User: What surface does this minibinder cover on its target, a YopX protein domain-containing protein from Flavobacteriales?

Target: MTVHDLVGSYSIEGSNQEESSLPTYHGILTLSVDENNRIIAQWMIGEHQQNGTGFYKDQILVINFNYEGEDHTIYKGVAVYRCLNKDVLDGFWSEKHGNPLYLGSEYCERIQHSKILN

Starting binder: QETKFEQKLKALLEEIEKEAKKASVKDAETFRRKAFRALLQFLLENQDDPDYNFDQAAKAFKYLYALIEEIKQ

Here is the predicted structure of the unmutated complex.
């Protein structure tokens, strides 16, 4: 599997940096590849937009992400995903303003347009 | 020459490896959470380091997954 196999959109659900691991958010993750074979990531979670750049090697995808909060502060984080196959990504994340005692989680499934249009 | 980023990453992985050798199958999930938390926090704290290296980060996570599989067996 190559980095190009990851290109596309994924339905995501995840949990924040807190004691409970129950899913608390849903959204879409879109992955593309730039001219240097680096991952470009975009999240849409409700009205929240988040961006990242990443690196794929040997079933591991690491993304440095950021987003602009209120007052134009840039918030930063890191996510790692195990790419079980091109359709399923299983990840953990942490961001600087989150509680460092807990992990965020994010489970991603590729959106299959043919199944949607059936 | 080995960079400061590389030296710190190696030291962190050595600490995690020591904890993995103490862990049993019943401890696998606790170890997983602690290990991933430690590595993610390290990468966060060093994101702006000019010596930050994605390839080394990916290799480190691959190694953590391997340690977790060893505990489960």

Reply: It covers a face made of strands and their adjoining loops. Binder helix 2 lies across target V78, F92, S94 and the L101 loop, while helix 3 covers target F55, I60 and V62. The binder loop between them reaches target N64 and K76. All structures and outcomes here come from computer prediction, with nothing measured in an assay.

User: What does F54Y do? Binder F54, in helix 3, rests against target G54, F55, V62 and N64.

Reply: The modelled interaction gets weaker, so the starting design remains the reference. Tyrosine keeps those neighbours and adds hydrogen bonds to target T53 and N64. They may not repay the cost of taking a hydroxyl out of water and fitting it here.

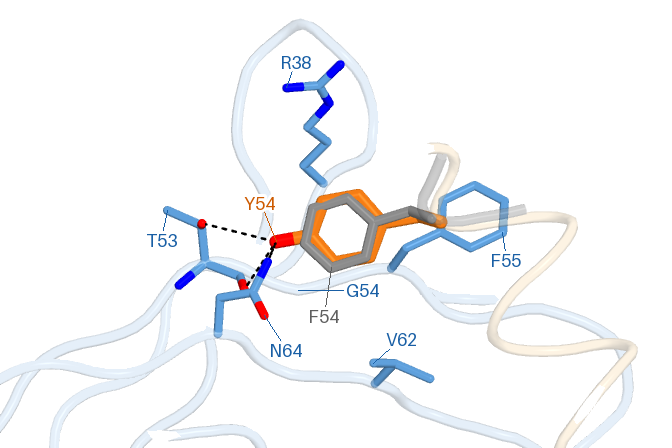
F54Y is shown with the old side chain in gray, the new one in orange and target residues, including T53, F55 and N64, in blue. Throughout, dashed lines are the polar contacts of just the one model drawn; the discussion ignores those that don't recur across predictions.

User: And L40S? This helix 2 leucine sits among target V78, A79, F92, W93 and S94.

Reply: That is a large predicted loss. Serine only grazes V78 and S94, and neighbouring binder residues lose contacts too. A small polar group probably leaves a hollow where leucine fills a largely hydrophobic patch.

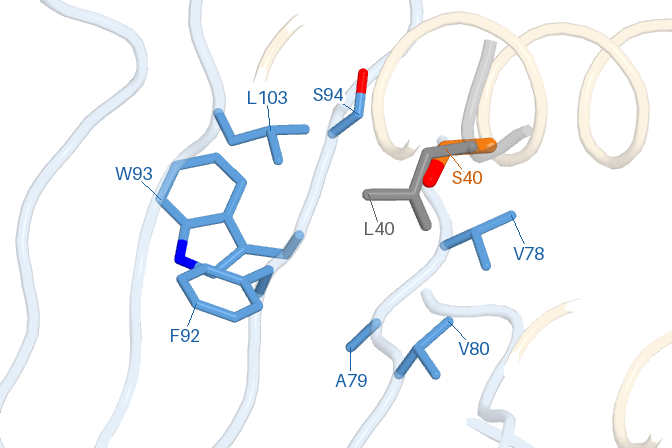
L40S is shown with target V78, F92, W93 and S94.

User: Binder D55 touches target F55 and forms a salt bridge with target K57. What about D55E?

Reply: It is expected to help, and this candidate becomes the reference. Glutamate keeps both interactions and also lies against K57, although binder K62 loses its salt bridge to target D58. The extra methylene plausibly adds packing while preserving the charge.

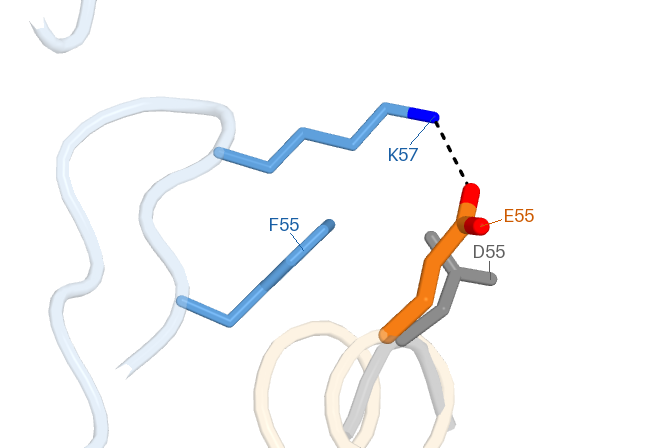
D55E is shown beside target F55 and K57.

User: How does F36Q fare? The binder's phenylalanine meets target V80 and F92.

Reply: The predicted effect is positive, so Q36 joins E55 in the reference. Glutamine still touches F92 but leaves V80, and binder R32 also loses F92. The contacts do not explain the gain, though it suggests that a ring is unnecessary here.

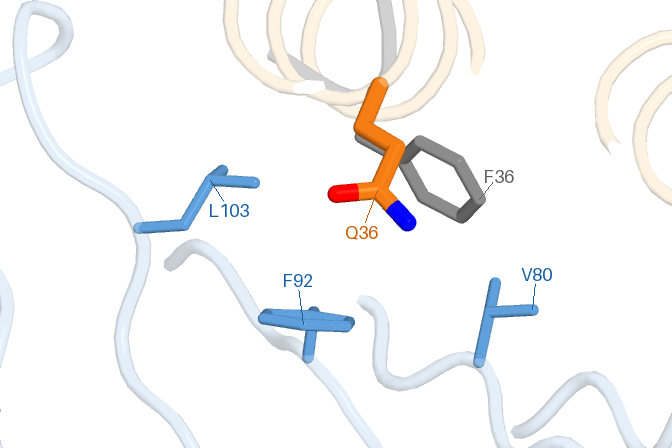
F36Q is shown near target V80, F92 and L103.

User: Binder Q41 only brushes target S94 and P100. What happens with Q41D?

Reply: It is expected to hurt, and the reference stands. Aspartate retains just a faint contact with S94. So small a change explains little, but aspartate's poor fit to helices could contribute.

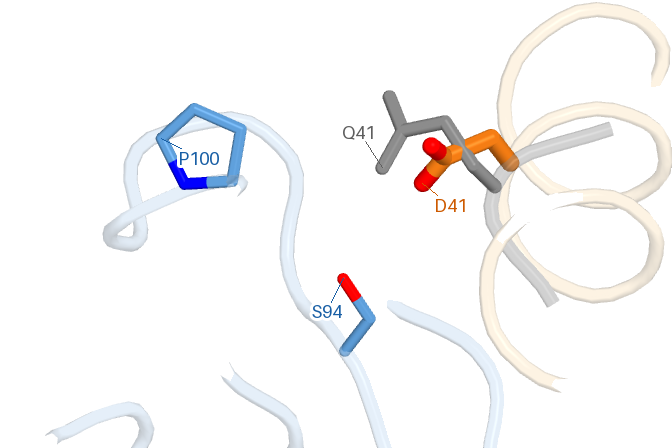
Q41D is shown with target S94 and P100.

User: What about A57F, where the binder's alanine touches target V62?

Reply: The modelled interaction gets much weaker. Phenylalanine still touches V62, but binder Q47 loses its hold on target K76 and G77, and binder Y52 loses its hydrogen bond to target N64. The ring probably lacks room and displaces the binder's loop.

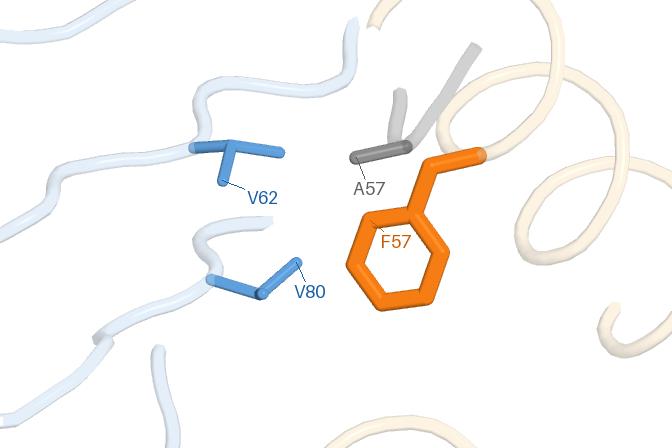
A57F is shown against target V62 and V80.

User: Consider Q36W/A58P/F61V. Binder Q36 touches target F92, A58 touches target F55 and I60, and F61 touches target V80.

Reply: Together they bring a large predicted loss. W36 stays on F92, P58 adds target K57 and V62, and V61 adds I60, while binder Y52 loses its bond to target N64. Proline may distort helix 3, since it lacks a backbone hydrogen to donate, but no replacement can be blamed individually.

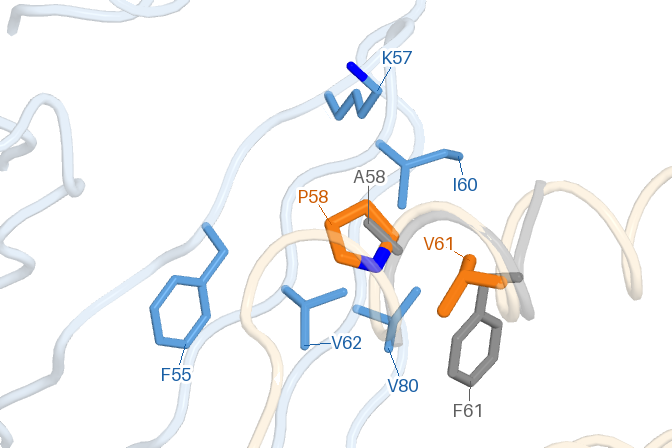
The A58P/F61V replacements are shown with target F55, K57, I60, V62 and V80.

User: And L43Q/Q47S/E55F? Binder L43 meets target V78. Q47 touches target K76 and K96 and hydrogen-bonds to the G77 backbone, while E55 touches target F55 and pairs with K57.

Reply: The predicted effect is strongly negative. Q43 merely skims target V62, V78 and V80, and S47 skims N64. The binder's new phenylalanine lies against target F55 and K57 but cannot form a salt bridge. Losing packing, a hydrogen bond and a charge pair at once is a plausible cause, with each one's share unknown.

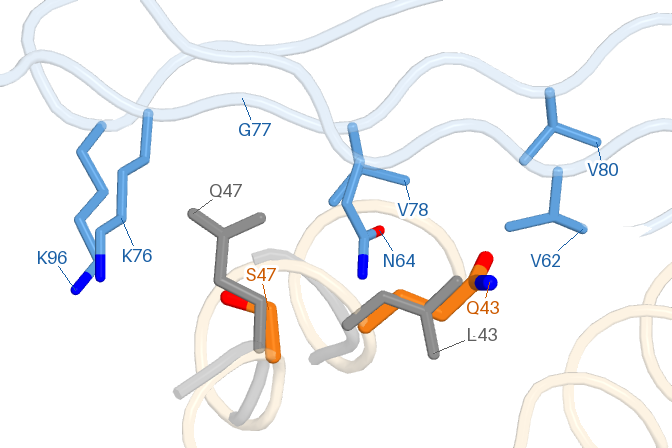
The L43Q/Q47S replacements are shown near target N64, K76, G77 and V78.

User: In the binder's loop, Y52 rests on target N64 and hydrogen-bonds to it. What does Y52R do?

Reply: It gives a predicted loss. Arginine hardly reaches N64, and binder A57 loses contact with target V62. Tyrosine's rigid ring likely positions a hydrogen-bonding group better than a flexible chain does.

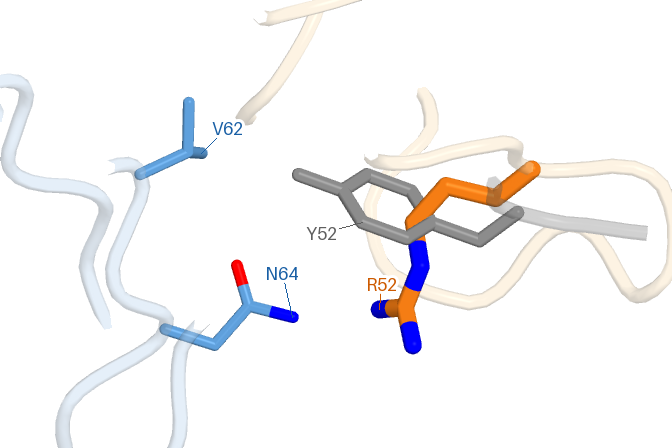
Y52R is shown with target V62 and N64.

User: What about L43S alone, at the binder leucine that meets target V78?

Reply: The modelled interaction weakens. Serine still touches V78, but the binder's loop contacts shift: Y52 leaves target N64, and Q47 bonds to N64 while leaving K76. Bulk at position 43 may help support that loop.

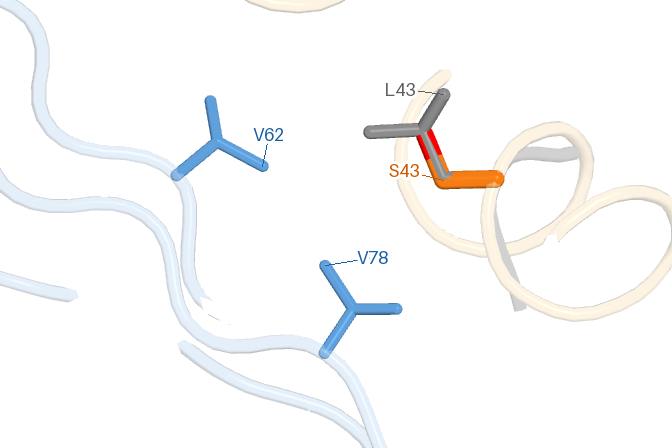
L43S is shown near target V62 and V78.

User: Binder R37 hydrogen-bonds to the backbone of target L101 and lies against L101 and L103. How does R37K compare?

Reply: The prediction is essentially unchanged, so R37 stays. Lysine keeps the backbone bond and the L103 contact, though it loses the packing against L101. Either long, basic side chain seems able to serve this target loop.

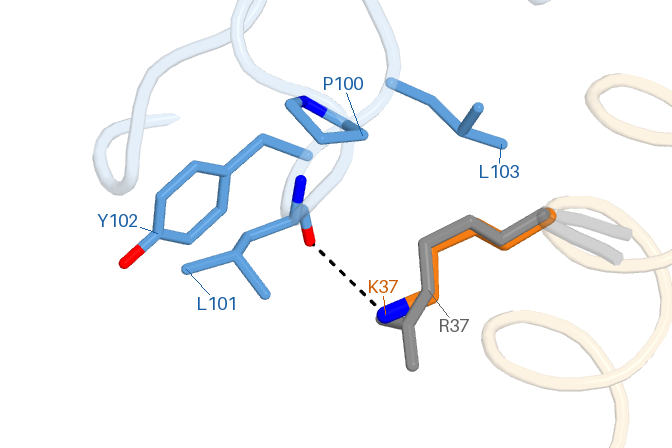
R37K is shown beside the target loop from P100 to L103.

User: What of F54I/K62I/Y65Q? Binder F54 covers target G54, F55, V62 and N64. K62 touches target D58 and I60 and bonds to the D58 backbone, and Y65 touches target I60 and R82.

Reply: This is a predicted gain, and all three replacements enter the reference. I54 keeps G54, F55 and V62, I62 lies against target K57, D58 and I60, and Q65 keeps R82. The backbone bond to D58 goes, as does binder E55's salt bridge to K57. Compact hydrophobic side chains may fit these strands well, and removing lysine reduces positive charge near K57, but the credit belongs to the set.

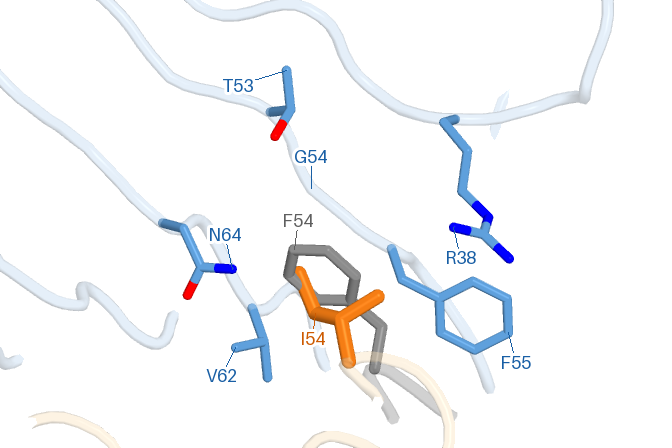
F54I is shown among target G54, F55, V62 and N64.

User: And R33I? Binder R33 makes only glancing contact with target L103.

Reply: The predicted effect is neutral, and R33 is kept. Isoleucine is just as distant a neighbour of L103, so this position probably contributes little to the interface.

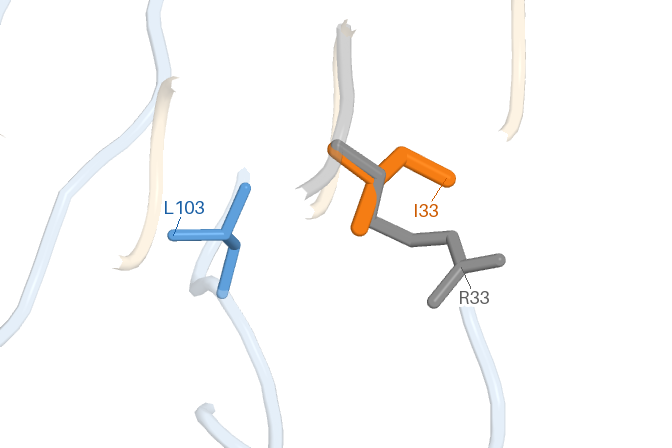
R33I is shown near target L103.

User: Take R37H/L43Y/Q47I. Binder R37 contacts target L101 and L103, L43 meets target V78, and Q47 bonds to the backbone of target G77.

Reply: The modelled interaction stays about level, leaving the reference as it is. H37 still touches L101 and L103 but bonds to the backbone of target P100 instead of L101. Y43 has no consistent target partner, I47 lies against target N64 and K76, and binder Q41 gains a hydrogen bond to target S94. Gains and losses may cancel, so none of the replacements is shown to be neutral alone.

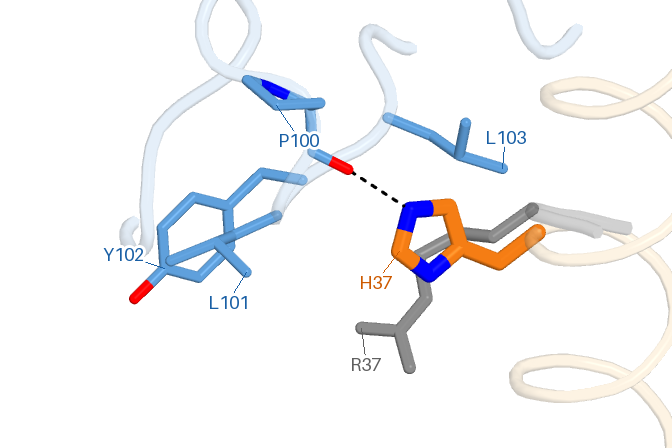
R37H is shown with target P100, L101 and L103.

User: What about Q47H/Y52S/E55W? Binder Q47 bonds to target G77 and Y52 to target N64. In the current reference, E55 touches target F55 and forms a salt bridge with target R38.

Reply: It is expected to hurt greatly. The prediction cannot place this binder reliably, so its new contacts are uncertain. Changing several polar anchors together may leave too little to orient it.

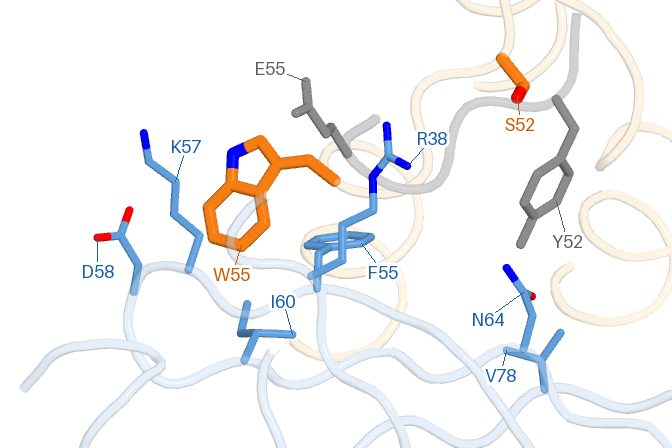
The Y52S/E55W replacements are shown with target R38, F55, K57 and N64.

User: Binder I54 sits against target G54, F55 and V62. What does I54Y do?

Reply: The predicted effect is negative, and I54 stays. Tyrosine hydrogen-bonds to target N64 and the T53 backbone but gives up V62. It now falls short of both phenylalanine and isoleucine, suggesting that this site prefers a nonpolar side chain even when hydrogen bonds are available.

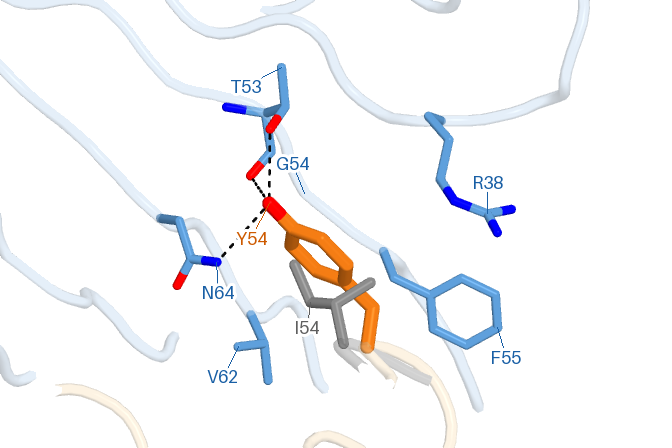
I54Y is shown with target T53, G54, F55, V62 and N64.

User: Which design comes out best overall?

Reply: The one carrying F36Q/F54I/D55E/K62I/Y65Q, with a large predicted gain over the start and a confidently modelled interface.

Final binder: QETKFEQKLKALLEEIEKEAKKASVKDAETFRRKAQRALLQFLLENQDDPDYNIEQAAKAFIYLQALIEEIKQ

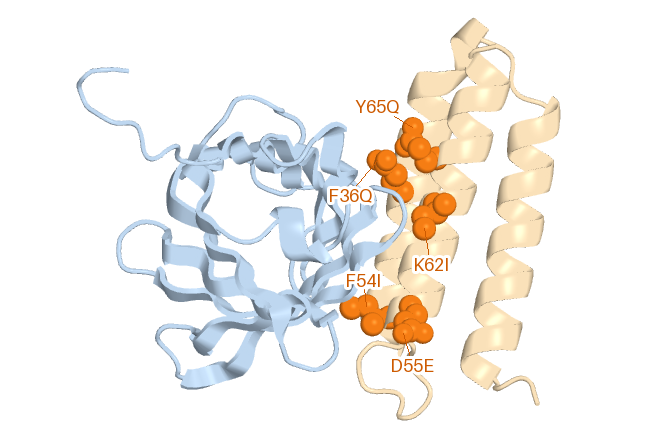
The final complex shows the target in pale blue, the binder in pale orange and the side chains that differ from the start as orange spheres.

User: So what does this target want from a binder?

Reply: The predictions favor a hydrophobic centre with well-placed polar groups around it. On binder helix 2, L40 fills the patch around target V78 and F92, and L43 does better than serine. L44 and, on helix 3, F61 extend the modelled packing, though neither is tested alone. Position 54 favors a nonpolar side chain over target F55 and V62, and position 57 favors small alanine over a bulky ring.

Around that centre, the predictions favor binder Y52 against target N64, glutamate at 55 near target R38 and K57, and arginine or lysine at 37 for the L101 backbone. Glutamine suits 36, while I62 and Q65 are supported only together with I54. In the final model, binder Q47 bonds to target G77, and D48 pairs with target K76 and K96.

The predictions argue against serine at 40 or 43, aspartate at 41, arginine at 52, tyrosine at 54 and phenylalanine at 57. Combinations that put proline in helix 3, or remove the acid at 55 along with the loop's hydrogen bonds, are also expected to weaken binding sharply.